Computed Effects of Sequence Changes in a Nanobody Against an Inhibitor I9 Domain Protein

Two adjacent isoleucines, set in a loop between a serine and a proline, are the most distinctive feature of the target site considered here. The target is the Inhibitor I9 domain-containing protein from unclassified Caldilineaceae; the sequence below may be one domain of it. Domains of this family are best known as propeptides of subtilisin-like proteases.

Target sequence: MSNEGHKKIPLALQRRIEGAPGETVYLLLHVSETGPAQIAAIERAGYVVRHETSIIPCYAVSGPARGLQALAEEAWLDRVEEDGTVQTMKQ

The isoleucines are Ile55 and Ile56, flanked by Ser54 and Pro57. Nearby strands supply a mixed surface: Leu28, Thr53 and Cys58 are largely nonpolar or small, while Arg50, Arg79 and Glu81 carry charge. Asp83 adds a further negative charge in a loop, and Met89 lies in a helix.

The binder is a nanobody, a single antibody domain that usually binds through three loops, CDR1 to CDR3. Residues are numbered sequentially along each chain.

Starting nanobody: QVQLVESGGGSVQAGGSLRLSCAASGSTSSIYAMGWYRQAPGKQRELVAAIDSGGNTYYADFVKGRFTISRDNAKNTVYLQMNSLKPEDTAVYYCKAEVRSSYEPGKFDDYWGQGTQVTVSS

Predicted complex (target, then binder):
Amino acid sequence: MSNEGHKKIPLALQRRIEGAPGETVYLLLHVSETGPAQIAAIERAGYVVRHETSIIPCYAVSGPARGLQALAEEAWLDRVEEDGTVQTMKQ
Amino acid sequence: QVQLVESGGGSVQAGGSLRLSCAASGSTSSIYAMGWYRQAPGKQRELVAAIDSGGNTYYADFVKGRFTISRDNAKNTVYLQMNSLKPEDTAVYYCKAEVRSSYEPGKFDDYWGQGTQVTVSS
């Protein structure tokens, strides 16, 4: 993953890619463009698109942590945020 | 659950100003983004302006330079300052919130206000 790709991804998530690349993560992908090409790239990286927000351009996705290695190189990906709502699910 | 209550609508002559407010209550810490939409008779509802939890703003091309969205976090209230109003701005204005689900990862729920009428006469 390039230096520019690292800047898009929080350090904690970078460590999970290194330590547990197959671990399922839940992510918010903040994007500058939306469309079929973006969705196809997300799916090729091993992610399921769970939601596309309508107010602010963002994809909510889930899949293996290693998929960010490819996505981080996409020019239309601005930043990645881990979806914290998973931490509150008990049942 | 999030509830949204709009206020500040009314009638104004062209060139005038109005300030819309959208007060949010309930699970407001889970709000990802809030926005103003409008719907004129016979038209589809369209985005006017939006603001996310980090304070980043978006505007539709037709309102650039005339409207400003802002947020008061202490009051959980989003404002739309509308200046230089034109008759074509006449519509019902709706507040929308996209809220992160606390129960399903990657899921967002949409909440709408009931709308406030804005009427701009020439």
């Amino acid at each position: 993953m390039s230096n520019e790709g690292h800047k898009k991804i929080p350090l904690a998530l970078q460590r999970r890619i290194e330590g547990a690349p197959g671990e399922t993560v839940y992510l918010l992908l903040h994007v500058s463009e939306t469309g079929p090409a973006q969705i196809a790239a997300i799916e090729r990286a091993g992610y399921v698109v769970r939601h596309e927000t309508s107010i602010i351009p963002c994809y909510a996705v889930s899949g293996p942590a290693r998929g960010l290695q490819a996505l981080a190189e996409e020019a239309w990906l601005d930043r990645v945020e881990e979806d914290g709502t998973v931490q509150t699910m008990k049942q | 659950q999030v509830q949204l209550v709009e206020s500040g609508g009314g009638s104004v002559q062209a060139g005038g100003s109005l300030r819309l407010s959208c007060a949010a209550s309930g699970s407001t810490s889970s709000i990802y983004a809030m926005g103003w939409y409008r719907q004129a008779p016979g038209k589809q509802r369209e985005l006017v302006a939006a603001i996310d939890s980090g304070g980043n703003t978006y505007y539709a091309d037709f309102v650039k330079g005339r409207f400003t969205i802002s947020r008061d976090n202490a009051k959980n209230t989003v404002y739309l300052q509308m200046n230089s109003l034109k008759p074509e701005d006449t519509a019902v204005y709706y507040c929308k919130a996209e809220v992160r689900s606390s129960y399903e990862p990657g899921k967002f729920d949409d909440y709408w206000g009931q709308g406030t009428q804005v009427t701009v006469s020439s």

No experiment underlies this account: the structures and the binding effects are all computational predictions. Each mutant is compared with the template, the best design so far. For the starting template, the model gives no reliable placement on the target.

1. The first mutant carries Glu98Val in CDR3. After this change, the binder is predicted to show parity in affinity with the template, which is retained. Valine replaces a negatively charged side chain with a small nonpolar one. Neither version has a dependable modelled placement, so the contacts cannot explain the result.

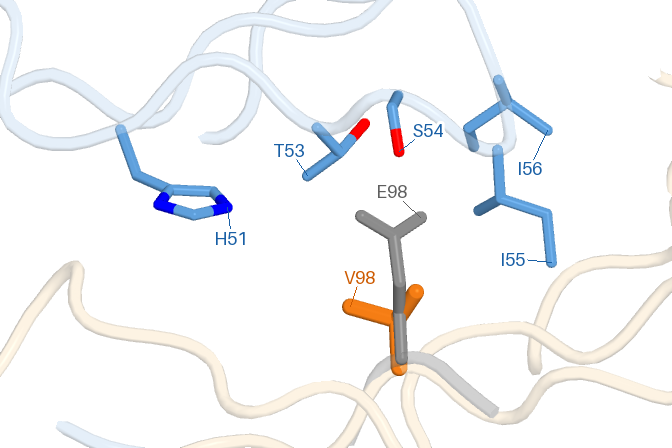
Close-up of binder change Glu98Val near target residues His51, Thr53, Ser54, Ile55 and Ile56, with the old side chain gray, the new one orange and the target blue. Here and below, any dashes link polar atoms that lie close in one sampled model; the text goes by what most predictions agree on, which may be fewer bonds.

2. The next mutant carries Phe108Tyr, also in CDR3. If the binder takes on this change, its engagement with the target is likely to be preserved, and the template stands. Tyrosine keeps the aromatic ring of phenylalanine and adds a hydroxyl group. The placement is again too uncertain to show whether that hydroxyl meets anything on the target.

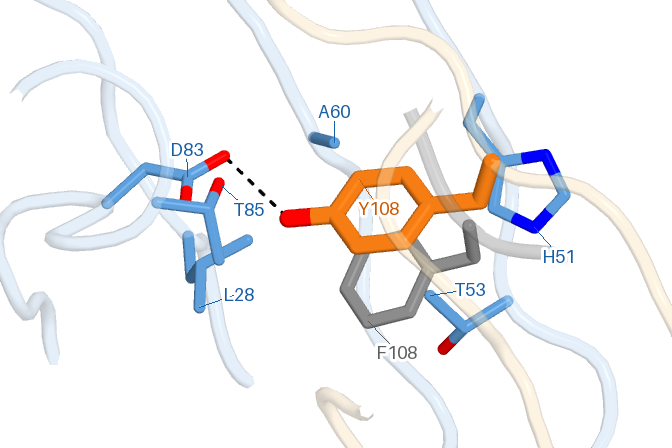
Close-up of binder change Phe108Tyr near target residues Leu28, His51, Thr53, Ala60, Asp83 and Thr85.

3. This mutant combines Ala33Lys in CDR1 with Phe108Tyr in CDR3. Against the template, it is predicted to bind more weakly, so neither change is kept. Phe108Tyr alone is predicted to be neutral, which points to Ala33Lys as the likely source of the loss. Lysine puts a long, positively charged chain where alanine is small and nonpolar, but without a trustworthy pose its surroundings remain unknown.

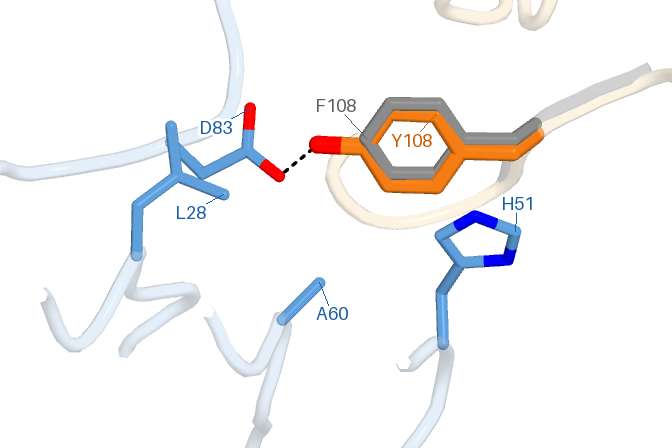
Close-up of binder change Phe108Tyr, with the old binder laid onto the new pose, near target residues Leu28, His51, Ala60 and Asp83.

4. Two CDR3 changes come together here: Arg100His and Phe108Val. In this mutant, the modelled interaction with the target is weakened, and the template is unchanged. Histidine is smaller than arginine and less reliably charged, while valine lacks the aromatic ring that tyrosine retains at position 108. Either loss could matter; the pair does not separate them, and no reliable contacts are available to help.

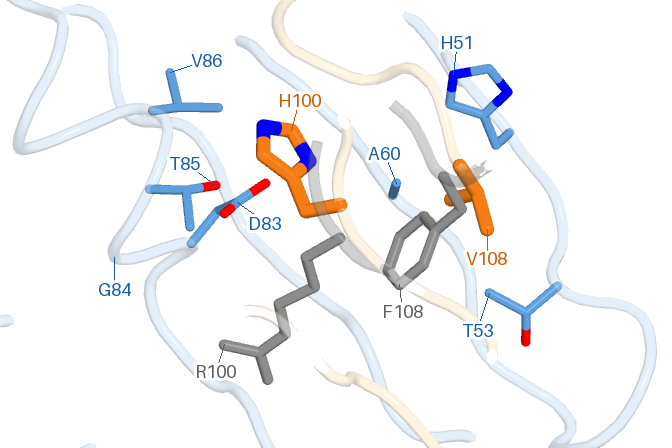
Close-up of binder changes Arg100His and Phe108Val near target residues His51, Thr53, Ala60, Asp83, Gly84, Thr85 and Val86.

5. The next pair is Ser53Asn in CDR2 and Glu98Leu in CDR3. For this mutant, predicted affinity for the target rises relative to the template, and both changes are carried forward. A usable placement now emerges. Leu98 rests against target Thr53, while binder Asn53 makes no lasting contact. Leucine may suit this partly nonpolar surface better than charged glutamate, although the pair was not separated and the earlier valine at position 98 brings no predicted gain.

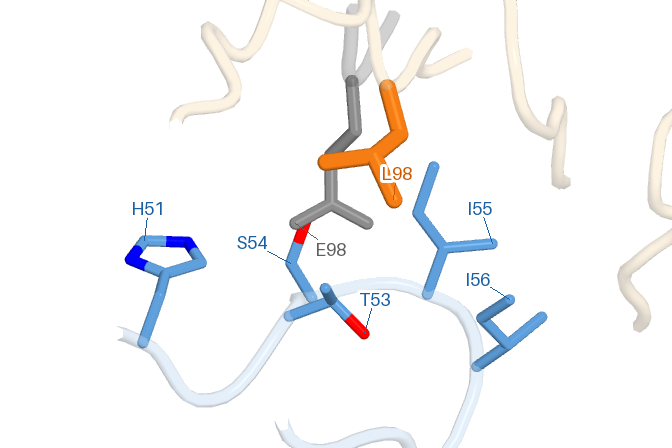
Close-up of binder change Glu98Leu near target residues His51, Thr53, Ser54, Ile55 and Ile56.

6. Ser30Arg in CDR1 is paired with Ala50Gly in CDR2. After these changes, the binder is predicted to show a gain in affinity over the template, and the mutant becomes the new template. Residue 30 has no lasting target contact as serine or as arginine. Ala50 lies against Ile55, whereas Gly50 only grazes it, and binder Ala33 now presses on that isoleucine instead. The smaller glycine may leave room for this rearrangement, but the contributions of the two changes remain unresolved.

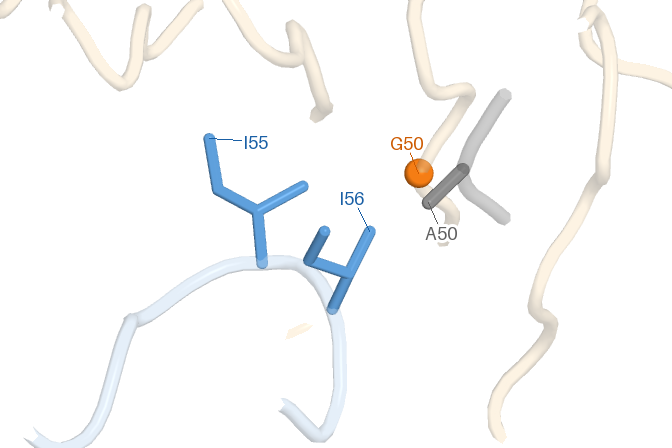
Close-up of binder change Ala50Gly near target residues Ile55 and Ile56.

7. A single CDR3 change, Arg100Gln, is made next. If the binder takes it on, its engagement with the target is likely to be preserved, so the template stays in place. Arg100 forms a salt bridge with target Glu81; Gln100, which is uncharged, forms a hydrogen bond to Asp83 instead. The new polar contact may offset the lost charge pairing.

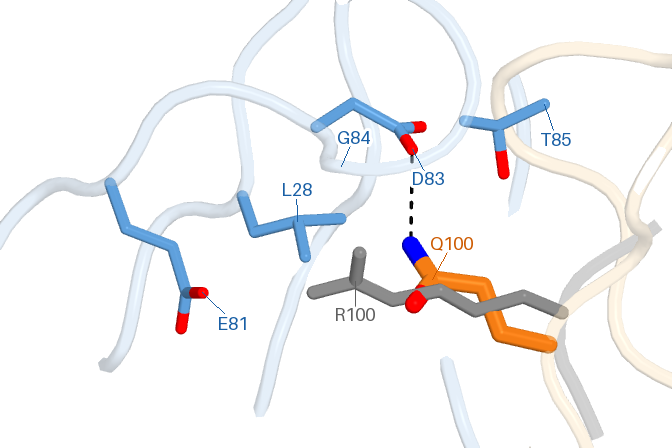
Close-up of binder change Arg100Gln near target residues Leu28, Glu81, Asp83, Gly84 and Thr85.

8. Ala97Val and Ser102Thr are both conservative CDR3 changes. Against the template, this mutant is predicted to bind about equally well, and neither change is adopted. Residue 97 has only a slight contact with Ile55 before and after, and residue 102 likewise with Thr85. Elsewhere, Phe108 loses its contact with His51 and Asp110 loses a hydrogen bond to Ser54. The level outcome suggests that these two contacts are not decisive.

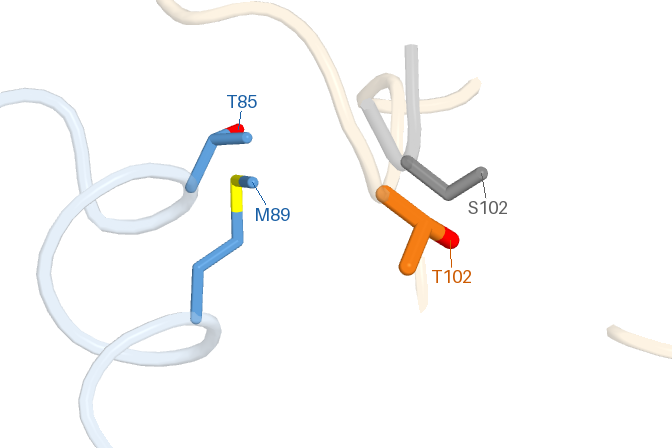
Close-up of binder change Ser102Thr near target residues Thr85 and Met89.

9. In CDR1, the change is Tyr32Trp. In this mutant, the modelled interaction with the target is strengthened, and tryptophan enters the template. Tyr32 lies against Leu28, His30, Ile56 and Glu81, with hydrogen bonds to His30 and Glu81. Trp32 keeps the bond to Glu81 and the contacts with Leu28, His30 and Ile56, while adding Thr53 and Cys58. Its larger aromatic surface probably outweighs the lost hydrogen bond. Around it, Tyr37 and Leu98 move onto Ile55, while Ala33 leaves it; Leu98 also leaves Thr53, and Phe108 leaves His51.

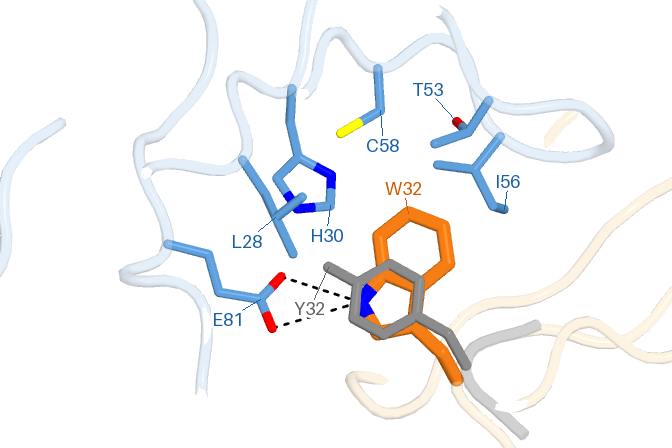
Close-up of binder change Tyr32Trp near target residues Leu28, His30, Thr53, Ile56, Cys58 and Glu81.

10. Pro105Thr and Phe108Ser are introduced together in CDR3. For this mutant, predicted affinity falls far below that of the template, which is retained. Pro105 sits against Tyr26 and Met89, and Phe108 against Leu28 and Thr53. Their replacements make only slight contacts, Thr105 with Arg50 and Ser108 with His51. The pose shifts, Trp32 loses its contact with His30 and its bond to Glu81, and the Arg100 salt bridge with Glu81 disappears. Loss of nonpolar surface is a plausible cause, with the individual shares unresolved.

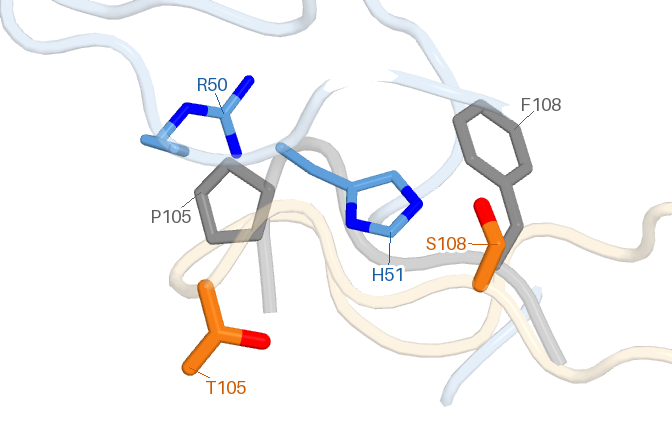
Close-up of binder changes Pro105Thr and Phe108Ser, with the old binder laid onto the new pose, near target residues Arg50 and His51.

11. Lys107Tyr accompanies Phe108Ser in the next CDR3 mutant. After these changes, the binder is predicted to show a large loss in affinity relative to the template, and both are dropped. Lys107 only brushes His51, and Tyr107 has no lasting contact. Ser108 again replaces phenylalanine's contacts with Leu28 and Thr53 by a slight touch on His51. Trp32 loses the same two interactions as before, despite a new hydrogen bond from the Pro105 backbone to Arg50. The small, polar serine is a likely contributor, though not an isolated one.

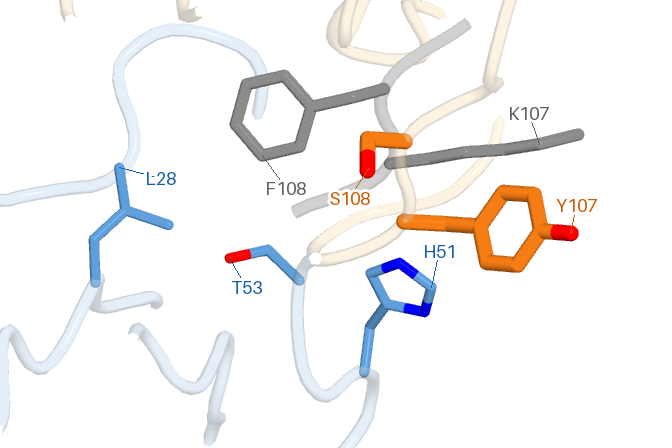
Close-up of binder changes Phe108Ser and Lys107Tyr near target residues Leu28, His51 and Thr53.

12. Gly35Arg in CDR1 is combined with Lys96Val in CDR3. If the binder takes on both, its engagement with the target is likely to be severely impaired, so the template remains. Gly35 lightly touches Ile55; Lys96 lies against the same residue and hydrogen-bonds to Ser54. The mutant has no reliable placement. Arginine adds bulk and charge, while valine cannot replace lysine's side-chain hydrogen bond, but this pair alone does not apportion the damage.

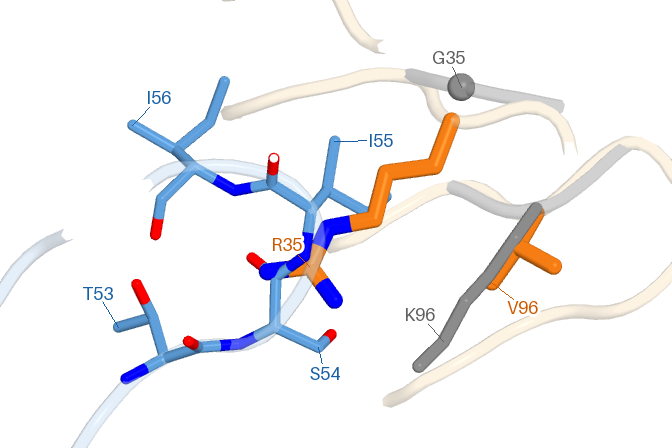
Close-up of binder changes Gly35Arg and Lys96Val, with the mutant laid onto the earlier design's pose, near target residues Thr53, Ser54, Ile55 and Ile56.

13. Pro105Thr is now tested alone in CDR3. Against the template, the mutant is predicted to bind more weakly, and proline is kept. Thr105 still touches Tyr26 but exchanges Met89 for Val86. Leu98 gains contact with Ser54 and Phe108 with His51, without rescuing the prediction. The more polar threonine may suit this nonpolar patch less well. This loss is smaller than that of the mutant also carrying Phe108Ser, which implies that serine at 108 adds harm in that setting.

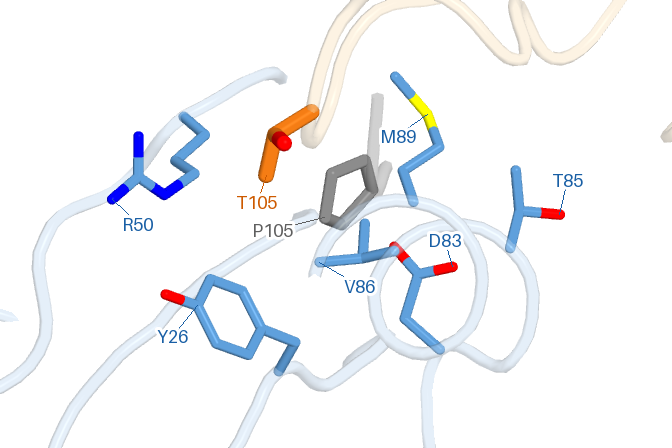
Close-up of binder change Pro105Thr near target residues Tyr26, Arg50, Asp83, Thr85, Val86 and Met89.

14. Gly35Arg is likewise tested alone in CDR1. In this mutant, the modelled interaction with the target is greatly weakened, and glycine stays in the template. The light contact with Ile55 gives way to an unreliable placement. A large, charged side chain probably cannot be accommodated where glycine has none, so this change is sufficient by itself to cause a large predicted loss.

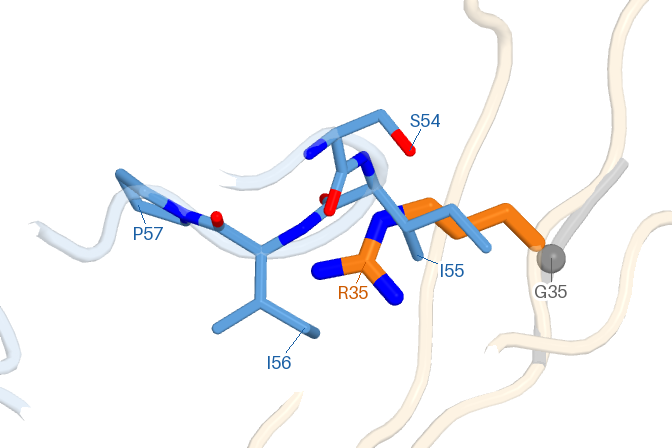
Close-up of binder change Gly35Arg, with the mutant laid onto the earlier design's pose, near target residues Ser54, Ile55, Ile56 and Pro57.

15. Trp32His in CDR1 is joined by Glu104Asp in CDR3. For this mutant, predicted affinity for the target falls relative to the template, and neither change is kept. His32 retains only slight contacts with Leu28 and Ile56, losing tryptophan's broad contact and its bond to Glu81. Asp104 gains a salt bridge with Arg50, where Glu104 has only glancing contacts with His51, Thr85 and Met89. The smaller ring at position 32 probably costs more than the new charge pairing returns.

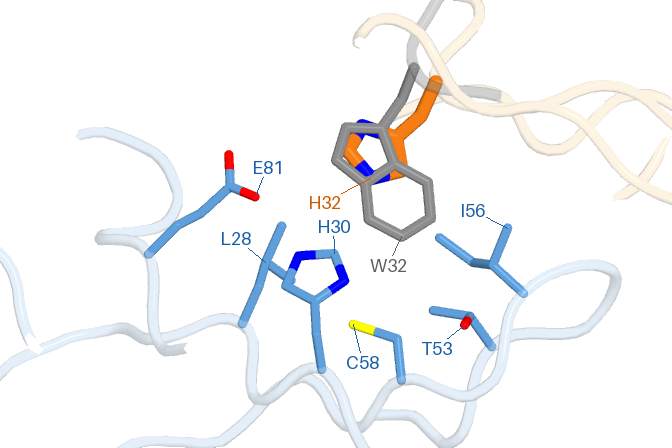
Close-up of binder change Trp32His near target residues Leu28, His30, Thr53, Ile56, Cys58 and Glu81.

16. Ile51Tyr in CDR2 is paired with Tyr103Phe in CDR3. After these changes, the binder is predicted to show parity in affinity with the template, which is left as it was. Residue 51 touches Ile55 and Ile56 only lightly in either form, and residue 103 loses a slight contact with Met89. Binder Asn53 gains hydrogen bonds to Arg79 and Glu81, yet no predicted advantage follows; the contacts do not explain why.

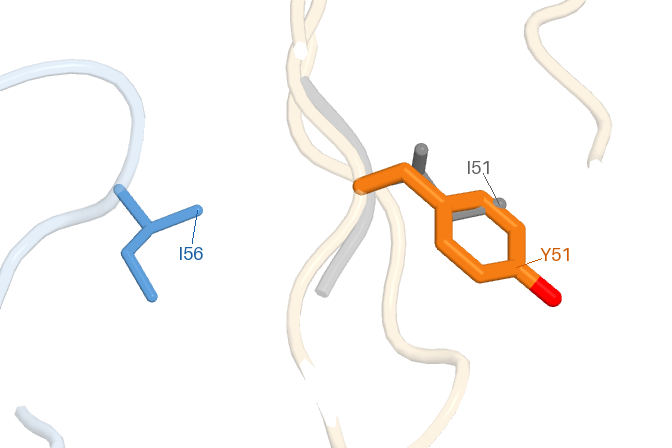
Close-up of binder change Ile51Tyr near target residue Ile56.

The best design is therefore the Tyr32Trp mutant, which also carries Ser30Arg, Ala50Gly, Ser53Asn and Glu98Leu. It is predicted to bind far better than the starting nanobody, with moderate confidence in its modelled interface.

Final nanobody: QVQLVESGGGSVQAGGSLRLSCAASGSTSRIWAMGWYRQAPGKQRELVAGIDNGGNTYYADFVKGRFTISRDNAKNTVYLQMNSLKPEDTAVYYCKALVRSSYEPGKFDDYWGQGTQVTVSS

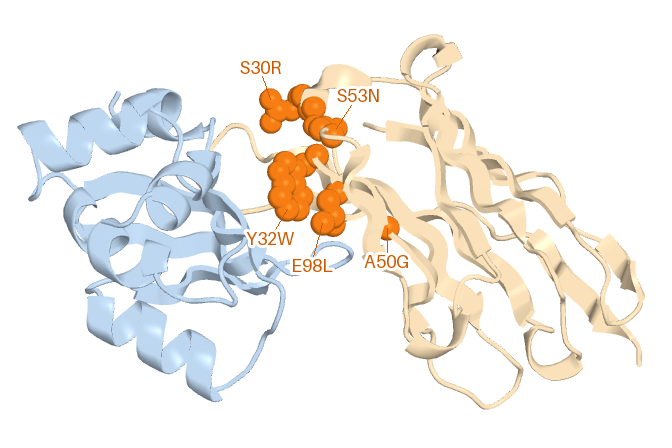
The whole final complex, with the target pale blue, the binder pale orange and the side chains that differ from the start shown as orange spheres.

For this target, the predictions favor a nonpolar, partly aromatic binder surface around Ile55 and Ile56, bordered by selected polar contacts. Position 32 favors a broad aromatic side chain: tryptophan improves on tyrosine, while histidine accompanies a loss. Position 108 appears to need an aromatic ring; tyrosine is tolerated in the starting design, whereas mutants with valine or serine fare worse, always alongside another change. Position 105 favors proline against Tyr26 and Met89. At position 98, leucine belongs to an improving pair, but its separate benefit is unproven.

Near Ile55, position 35 should remain glycine, since arginine alone is predicted to be very damaging. Lysine at 33 is also best avoided, while Lys96 is worth keeping for its modelled contacts with Ser54 and Ile55, though its own contribution is untested. At position 100, arginine can pair with Glu81 and Asp83, but glutamine is predicted to serve about as well in an earlier template. The predictions thus favor preserving the nonpolar core first; an added hydrogen bond or salt bridge at the edge does not reliably make up for its loss.